Shaping a minibinder for Integrator complex subunit 10

A tryptophan, its broad ring offering plenty of surface to pack against, sits amid a mostly helical site on Integrator complex subunit 10, the target of this 67-residue minibinder. All structures and effects described here come from computer prediction, and real binding may differ.

Target sequence: MSAQGDCEFLVQRARELVPQDLWAAKAWLITARSLYPADFNIQYEMYTIERNAERTATAGRLLYDMFVNFPDQPVVWREISIITSALRNDSQDKQTQFLRSLFETLPGRVQCEMLLKVTEQCFNTLERSEMLLLLLRRFPETVVQHGVGLVFPVL

Starting binder: MTAEELLEQFEREVEEVDSLEDLEALEARYFKQLLELRRENPEDAERIDEAFTQLINIAAAARRRRQ

Computed backbone of the complex, before any changes:
Amino acid sequence: MSAQGDCEFLVQRARELVPQDLWAAKAWLITARSLYPADFNIQYEMYTIERNAERTATAGRLLYDMFVNFPDQPVVWREISIITSALRNDSQDKQTQFLRSLFETLPGRVQCEMLLKVTEQCFNTLERSEMLLLLLRRFPETVVQHGVGLVFPVL
Amino acid sequence: MTAEELLEQFEREVEEVDSLEDLEALEARYFKQLLELRRENPEDAERIDEAFTQLINIAAAARRRRQ
């Protein structure tokens, strides 16, 4: 069994533990991450467990770690996009409120870095404008510092 | 070495660790040995998988004693 096969096994076993013993599932994944710190699926499973248990601060930290360590993973960008869309959404439904609270647990510097990255990757003009307004409202000094690059994406 | 023998050795060594950091390193080392045993003995996978669960339970008890 390869290192990839080991990681797939460890994630599968942790998933089987979640409904019966959440503490054991988390301990399992912490140990697995110690063995395979570069494996994305272990870190993503850790994040999903904390997100689903609504442990907002821990899930936010894990989300940031994935953002920093696995920037090329499409799932990470999808999660950040969903979260930042909740920041622009005035809905009071439970899921939208949870996503806002998840983002708000992050340090301000981390929040700003995530918003900048999403804005830089957004080529839809309407969505980019909405992200720029959000950045201006929350981090006005950052918009001033990066303004030209945020408005006129590199061709 | 059998899965049962690995667990017995882990349980003895757990009693000698002084810090949470050392406990985590010990857990990782025995976890790796169980993975290698499972790879080498696929016919015994179910029994070895039970040993993984017991390793985690032993480690959990050790963490609770340190709280």

The binder meets the site with its second and third helices. Each step mutates the parent sequence, meaning the best design so far. Residues belong to the binder unless marked as the target's.

Step 1. Is K32L/R39E/I56V worth pursuing for binding? Prediction: No, it binds worse, and no reliable pose emerges. In the parent, K32 lies against target L35, R39 pairs with target D6, and I56 covers target A24, A27 and W28. A reversed charge and a shorter side chain may weaken these contacts, but their effects cannot be separated.

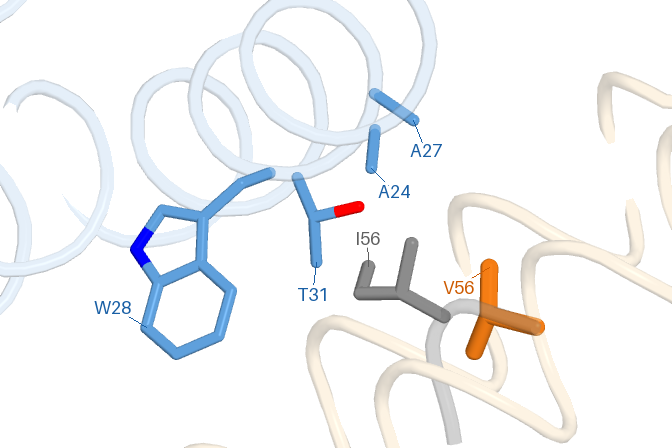
I56V overlaid on the parent pose near target A24, A27, W28 and T31, with the old side chain gray, the new one orange and target residues blue. Only one of the repeated predictions is pictured each time, with dashes for its possible hydrogen bonds; the text goes by what most predictions agree on, which may be fewer bonds.

Step 2. How does F31M/F52M/I56Q alter the interaction? Prediction: It is greatly enhanced, and this becomes the parent sequence. Both methionines keep the phenylalanines' partners, including target W28, and M31 also reaches target L35. Q56 stays against the tryptophan and adds a hydrogen bond to target T31. Flexible chains and a polar tip may fit this surface better, though the credit is shared.

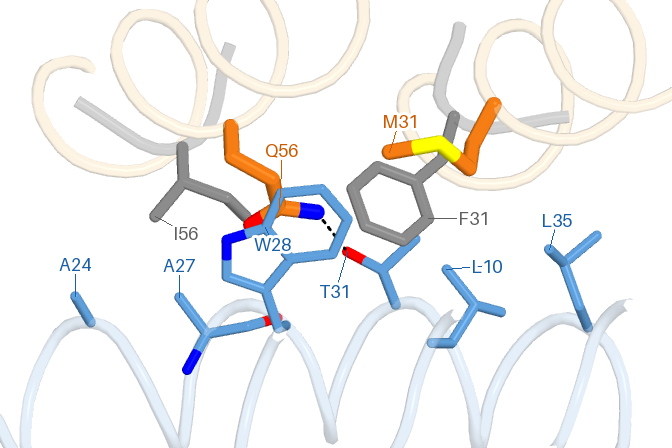
F31M and I56Q beside target L10, W28, T31 and L35.

Step 3. Is E27S/R64Q a gain-of-binding variant? Prediction: Yes, it gains binding and is carried forward. In helix 2, S27 only grazes target T31, to which E27 hydrogen-bonded in the starting design. Position 64 brushes target W23 before and after. These contacts do not explain the gain.

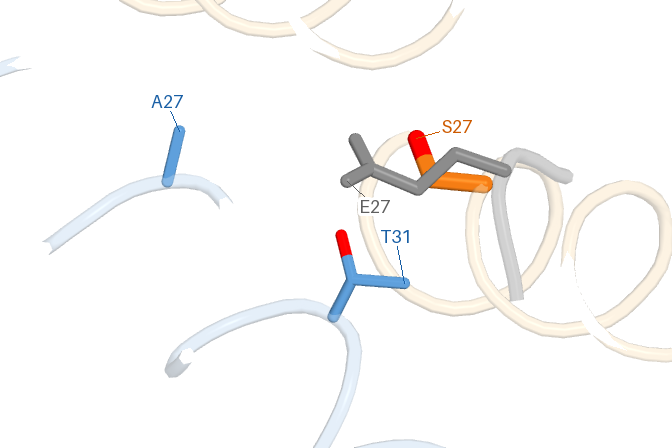
E27S near target A27 and T31.

Step 4. Does A25G/K32F/L35W make the binder less sticky toward the target? Prediction: Yes, much less, with no dependable pose. The parent's L35 fits against target D6 and F9, while K32 hydrogen-bonds to target Y36. Large rings may crowd this region, and glycine may loosen helix 2.

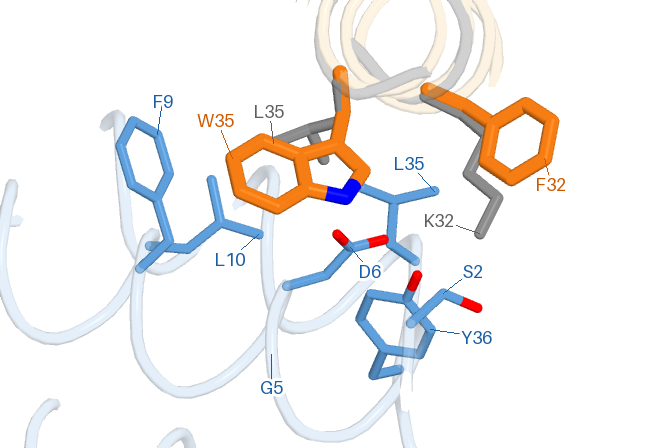
L35W and K32F overlaid on the parent pose near target D6, F9, L35 and Y36.

Step 5. How does A28S/D49Q stack up against the parent? Prediction: Roughly level, so the parent stays. S28 trades alanine's packing on target S34 and L35 for a hydrogen bond to that serine. Q49 gives up a salt bridge with target R13 and rests on target F9, while R38 pairs with target D6. Gains and losses may cancel.

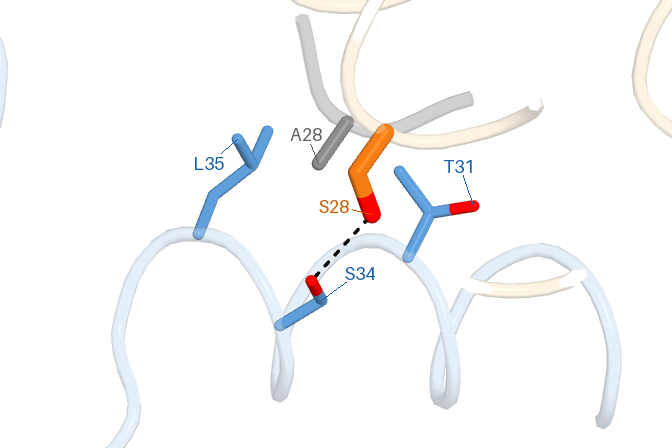
A28S beside target T31, S34 and L35.

Step 6. After A28S/R38A/Q64A, does binding go down? Prediction: Yes, it does. S28 again bonds to target S34, and position 64 still only skims target W23. The clearest loss is R38's packing on target F9, which alanine is probably too short to replace.

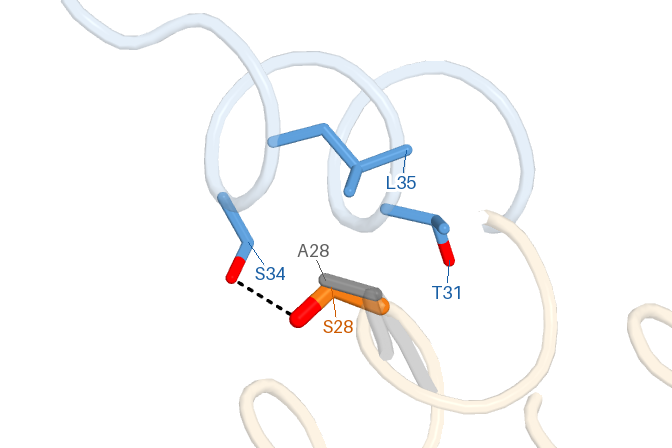
A28S with target T31, S34 and L35.

Step 7. Is D49R/M52R worth pursuing? Prediction: No, it binds far worse, and its placement is uncertain. In helix 3, D49 had paired with target R13, and M52 had covered target F9 and W28. The arginines plausibly bring charge repulsion to the first spot and bury a charge at the second.

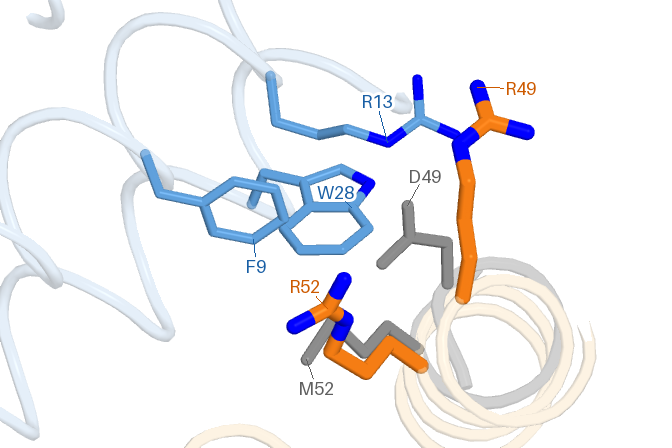
M52R and D49R near target F9, R13 and W28.

Step 8. What does E24F/R38Y do to the interaction? Prediction: It is greatly diminished, leaving no trustworthy pose. E24 had leaned on target I30, and R38 on target F9. Stiff rings may fit poorly where flexible chains lay, and losing the charges could also matter.

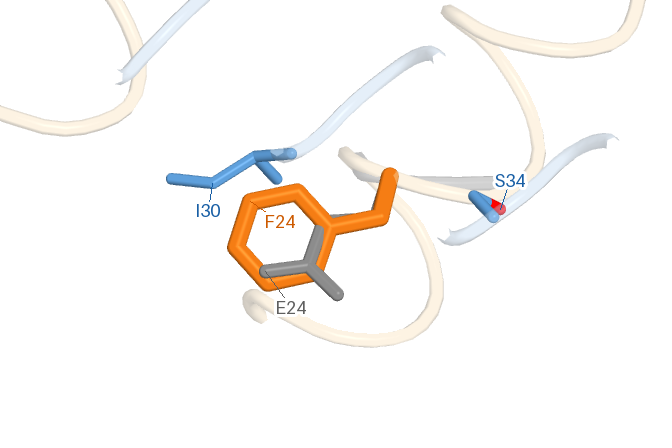
E24F overlaid on the parent pose near target I30 and S34.

Step 9. Does K32I/D49Q/A60Q count as a gain of binding? Prediction: No, it loses a great deal and finds no settled pose. D49Q was tolerated in step 5, so suspicion falls on the others. Isoleucine cannot keep K32's hydrogen bond to target Y36, and glutamine may crowd A60's spot beside target W23 and A27.

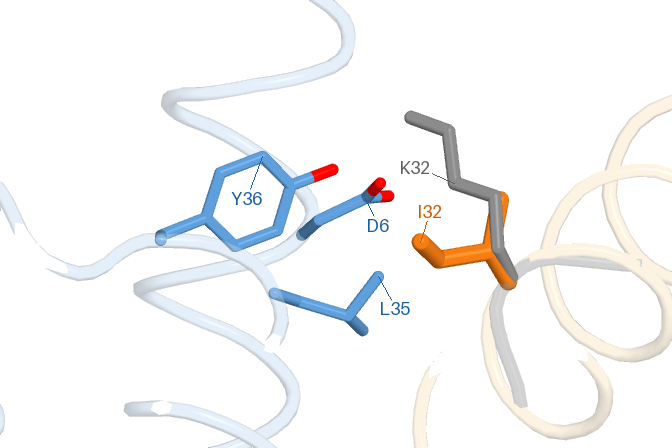
K32I overlaid on the parent pose near target D6, L35 and Y36.

Step 10. Is the binder less sticky with R39E/R63W? Prediction: No, about equally sticky, and the parent is kept. E39 loses the salt bridge to target D6 but bonds to the backbone of target M1. W63 extends arginine's contact with target I30 to target W23 and K26, perhaps compensating. R39E evidently need not be harmful in every combination.

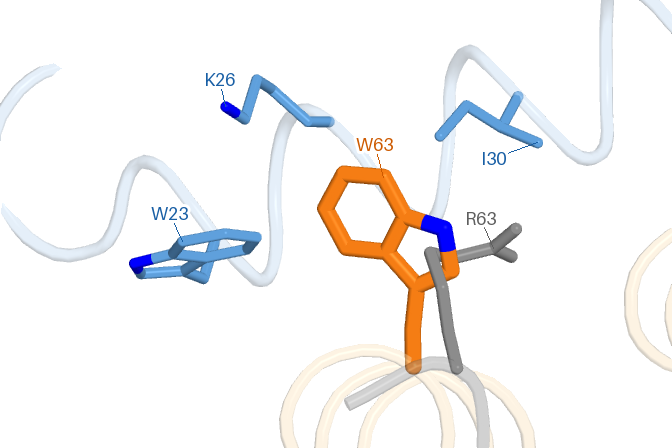
R63W against target W23, K26 and I30.

Step 11. Where does M52L/A60F stand against the parent? Prediction: Behind it. L52 still touches target F9 and W28, and F60 presses on target W23, which alanine hardly reached. The contacts offer no clear cause, though branched leucine or bulky phenylalanine may fit less comfortably.

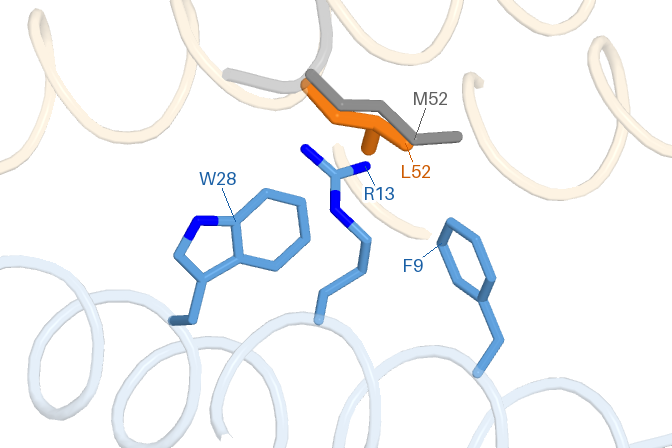
M52L beside target F9, R13 and W28.

Step 12. Does binding fall after S27R/R39Y/M52I? Prediction: Yes, steeply, and no pose is convincing. Tyrosine removes R39's pairing with target D6, although step 10 managed without it. A long arginine near target T31, or a branched isoleucine against target F9 and W28, may be harder to accommodate.

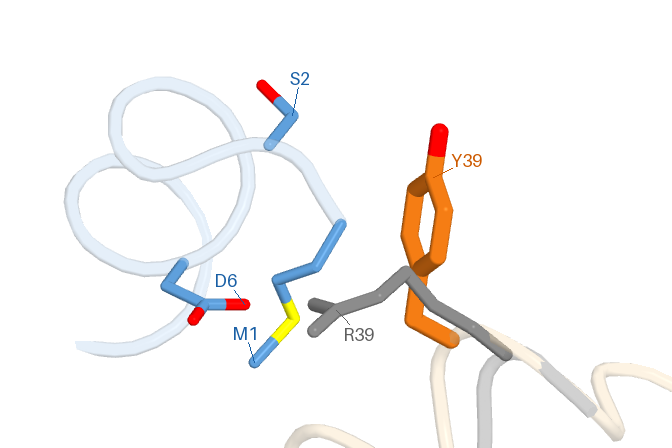
R39Y near target M1, S2 and D6.

Step 13. Is A28V/L35Y worth taking further? Prediction: No, it binds far worse, and the binder shifts. V28 moves from target S34 and L35 to target I30. Y35 leaves target F9 for target L10 and L35, bonding to target Y36 and the backbone of target D6. Q56 loses its bond to target T31, suggesting that the added bulk displaces a better arrangement.

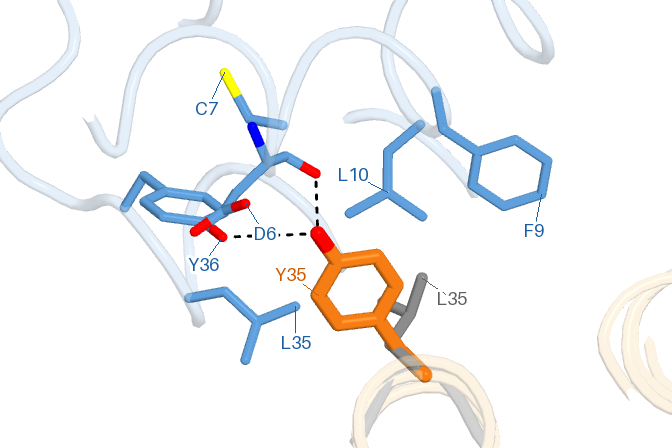
L35Y near target D6, F9, L10, L35 and Y36, with the old binder overlaid on the new pose.

Step 14. How does K32R/T53S change the interaction? Prediction: It is enhanced, giving a new parent sequence. R32 stays on target L35 without lysine's bond to target Y36, and S53 preserves threonine's bond to target R13. Q56 gains a bond to the backbone of target W28, while A60 and R63 settle onto target W23. Helix 3 may be seated better, though neither mutation is tested alone.

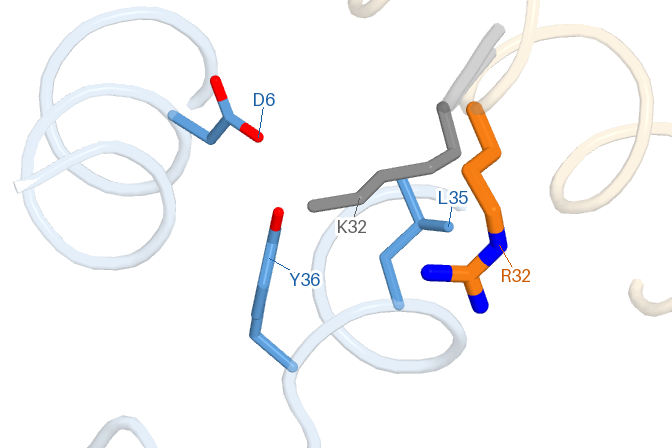
K32R beside target D6, L35 and Y36.

Step 15. Does L35A/A60L/Q67I gain binding? Prediction: No, it loses heavily, with no reliable placement. Alanine probably leaves a gap where L35 met target D6 and F9. A60 and Q67, the latter in the terminal loop, both lay against target W23, where leucine at position 60 may be too large.

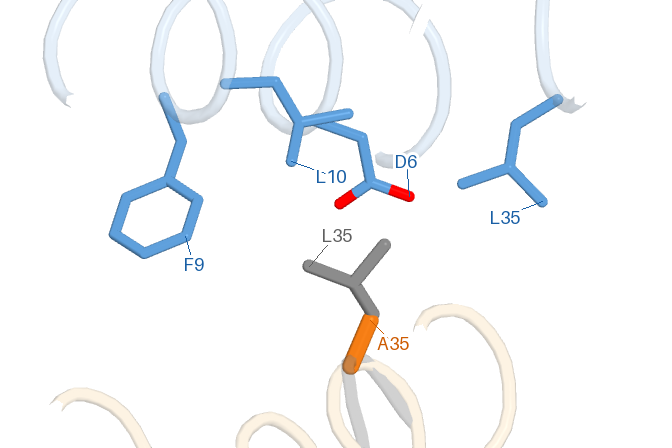
L35A overlaid on the parent pose near target D6, F9, L10 and L35.

Step 16. Is the S53V/R63E variant less sticky? Prediction: Yes, it is. Valine lacks the hydroxyl that bonded to target R13, and E63 only grazes target W23, whereas arginine covered target W23 and I30. Q56 also loses its bond to the backbone of target W28, so helix 3 seems less firmly held.

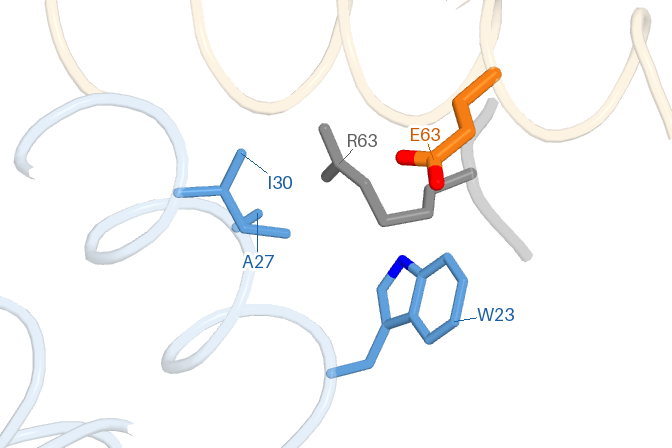
R63E near target W23, A27 and I30.

Step 17. How does S27R/R38Q/S53P compare with the parent? Prediction: Far behind, without a credible pose. Proline cannot make S53's bond to target R13 and is likely to distort helix 3. Shortening R38 beside target F9 and enlarging S27 beside target T31 may add to the damage.

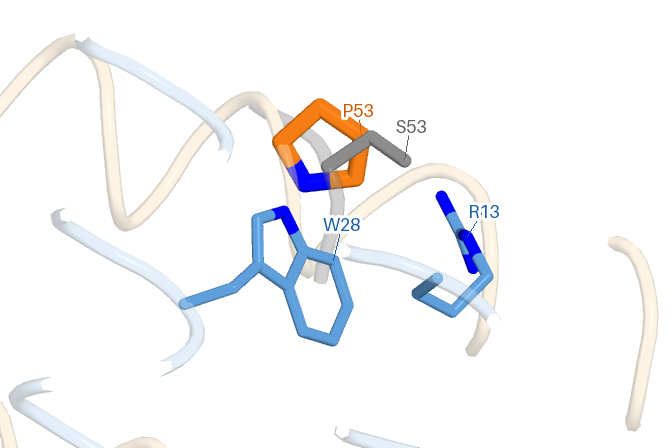
S53P near target R13 and W28.

Step 18. Does binding drop with E24S/R63S? Prediction: Yes, it drops. S24 exchanges packing on target I30 for a backbone hydrogen bond with target S34. S63 makes no lasting contact, giving up target W23 and I30. The serines are probably too short to cover this hydrophobic patch.

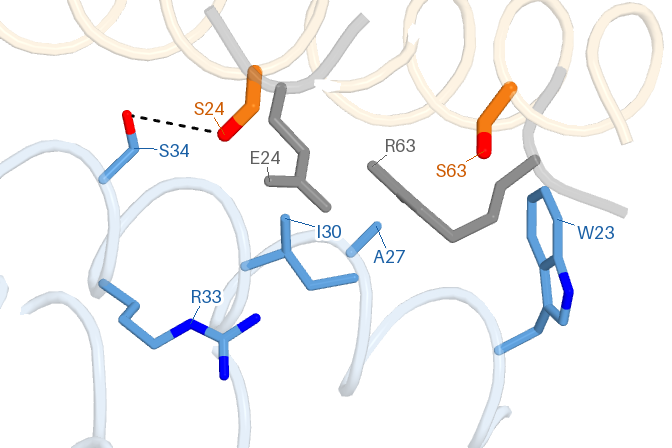
E24S and R63S near target W23, I30 and S34.

Step 19. Is S27T/D49E/S53T worth pursuing? Prediction: No, it binds worse. T27 stays marginal at target T31, and T53 keeps the bond to target R13. E49, however, lies on target F9 instead of pairing with that arginine, and R63 and Q64 slip off target W23. Even conservative changes appear able to unsettle helix 3.

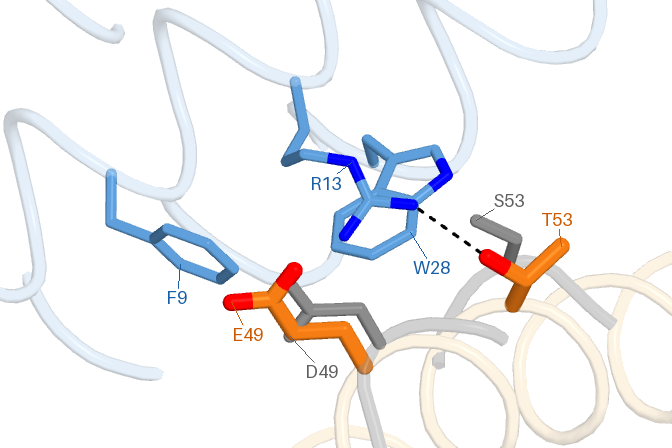
D49E and S53T beside target F9, R13 and W28.

The best design overall comes from step 14 and carries E27S/F31M/K32R/F52M/T53S/I56Q/R64Q. Its modelled interface is confident, and it is predicted to bind far better than the start.

Final binder: MTAEELLEQFEREVEEVDSLEDLEALSARYMRQLLELRRENPEDAERIDEAMSQLQNIAAAARQRRQ

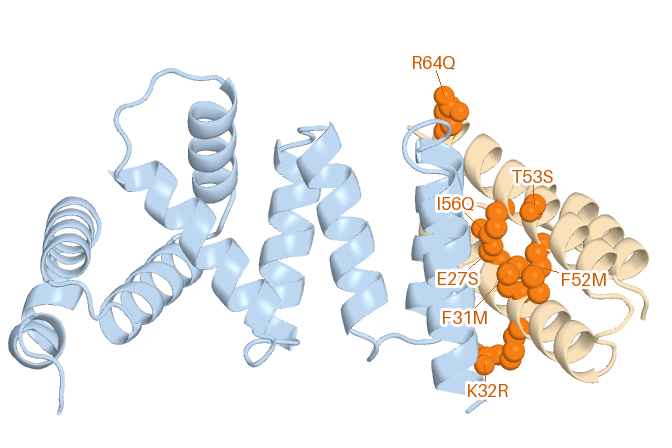
The final complex, with the target pale blue, the binder pale orange and side chains that differ from the start as orange spheres.

What does this target want from a binder? The predictions favor flexible methionines at positions 31 and 52 around target W28, together with a glutamine at 56 that both packs and hydrogen-bonds to target T31. They favor leucine at 35 and a long arginine at 38 against target F9, and arginine at 32 over target L35. Target R13 is best met by serine at 53 and aspartate at 49, though that salt bridge, like the one from R39 to target D6, can be traded away in some combinations. Long or broad side chains at 63 suit target W23 and I30.

The predictions favor keeping positions 27, 28 and 60 small. They disfavor rings or alanine at 35, purely hydrophobic residues at 32, arginines at 49 and 52, and proline in helix 3. Because every step combines mutations, these preferences for individual positions remain inferences.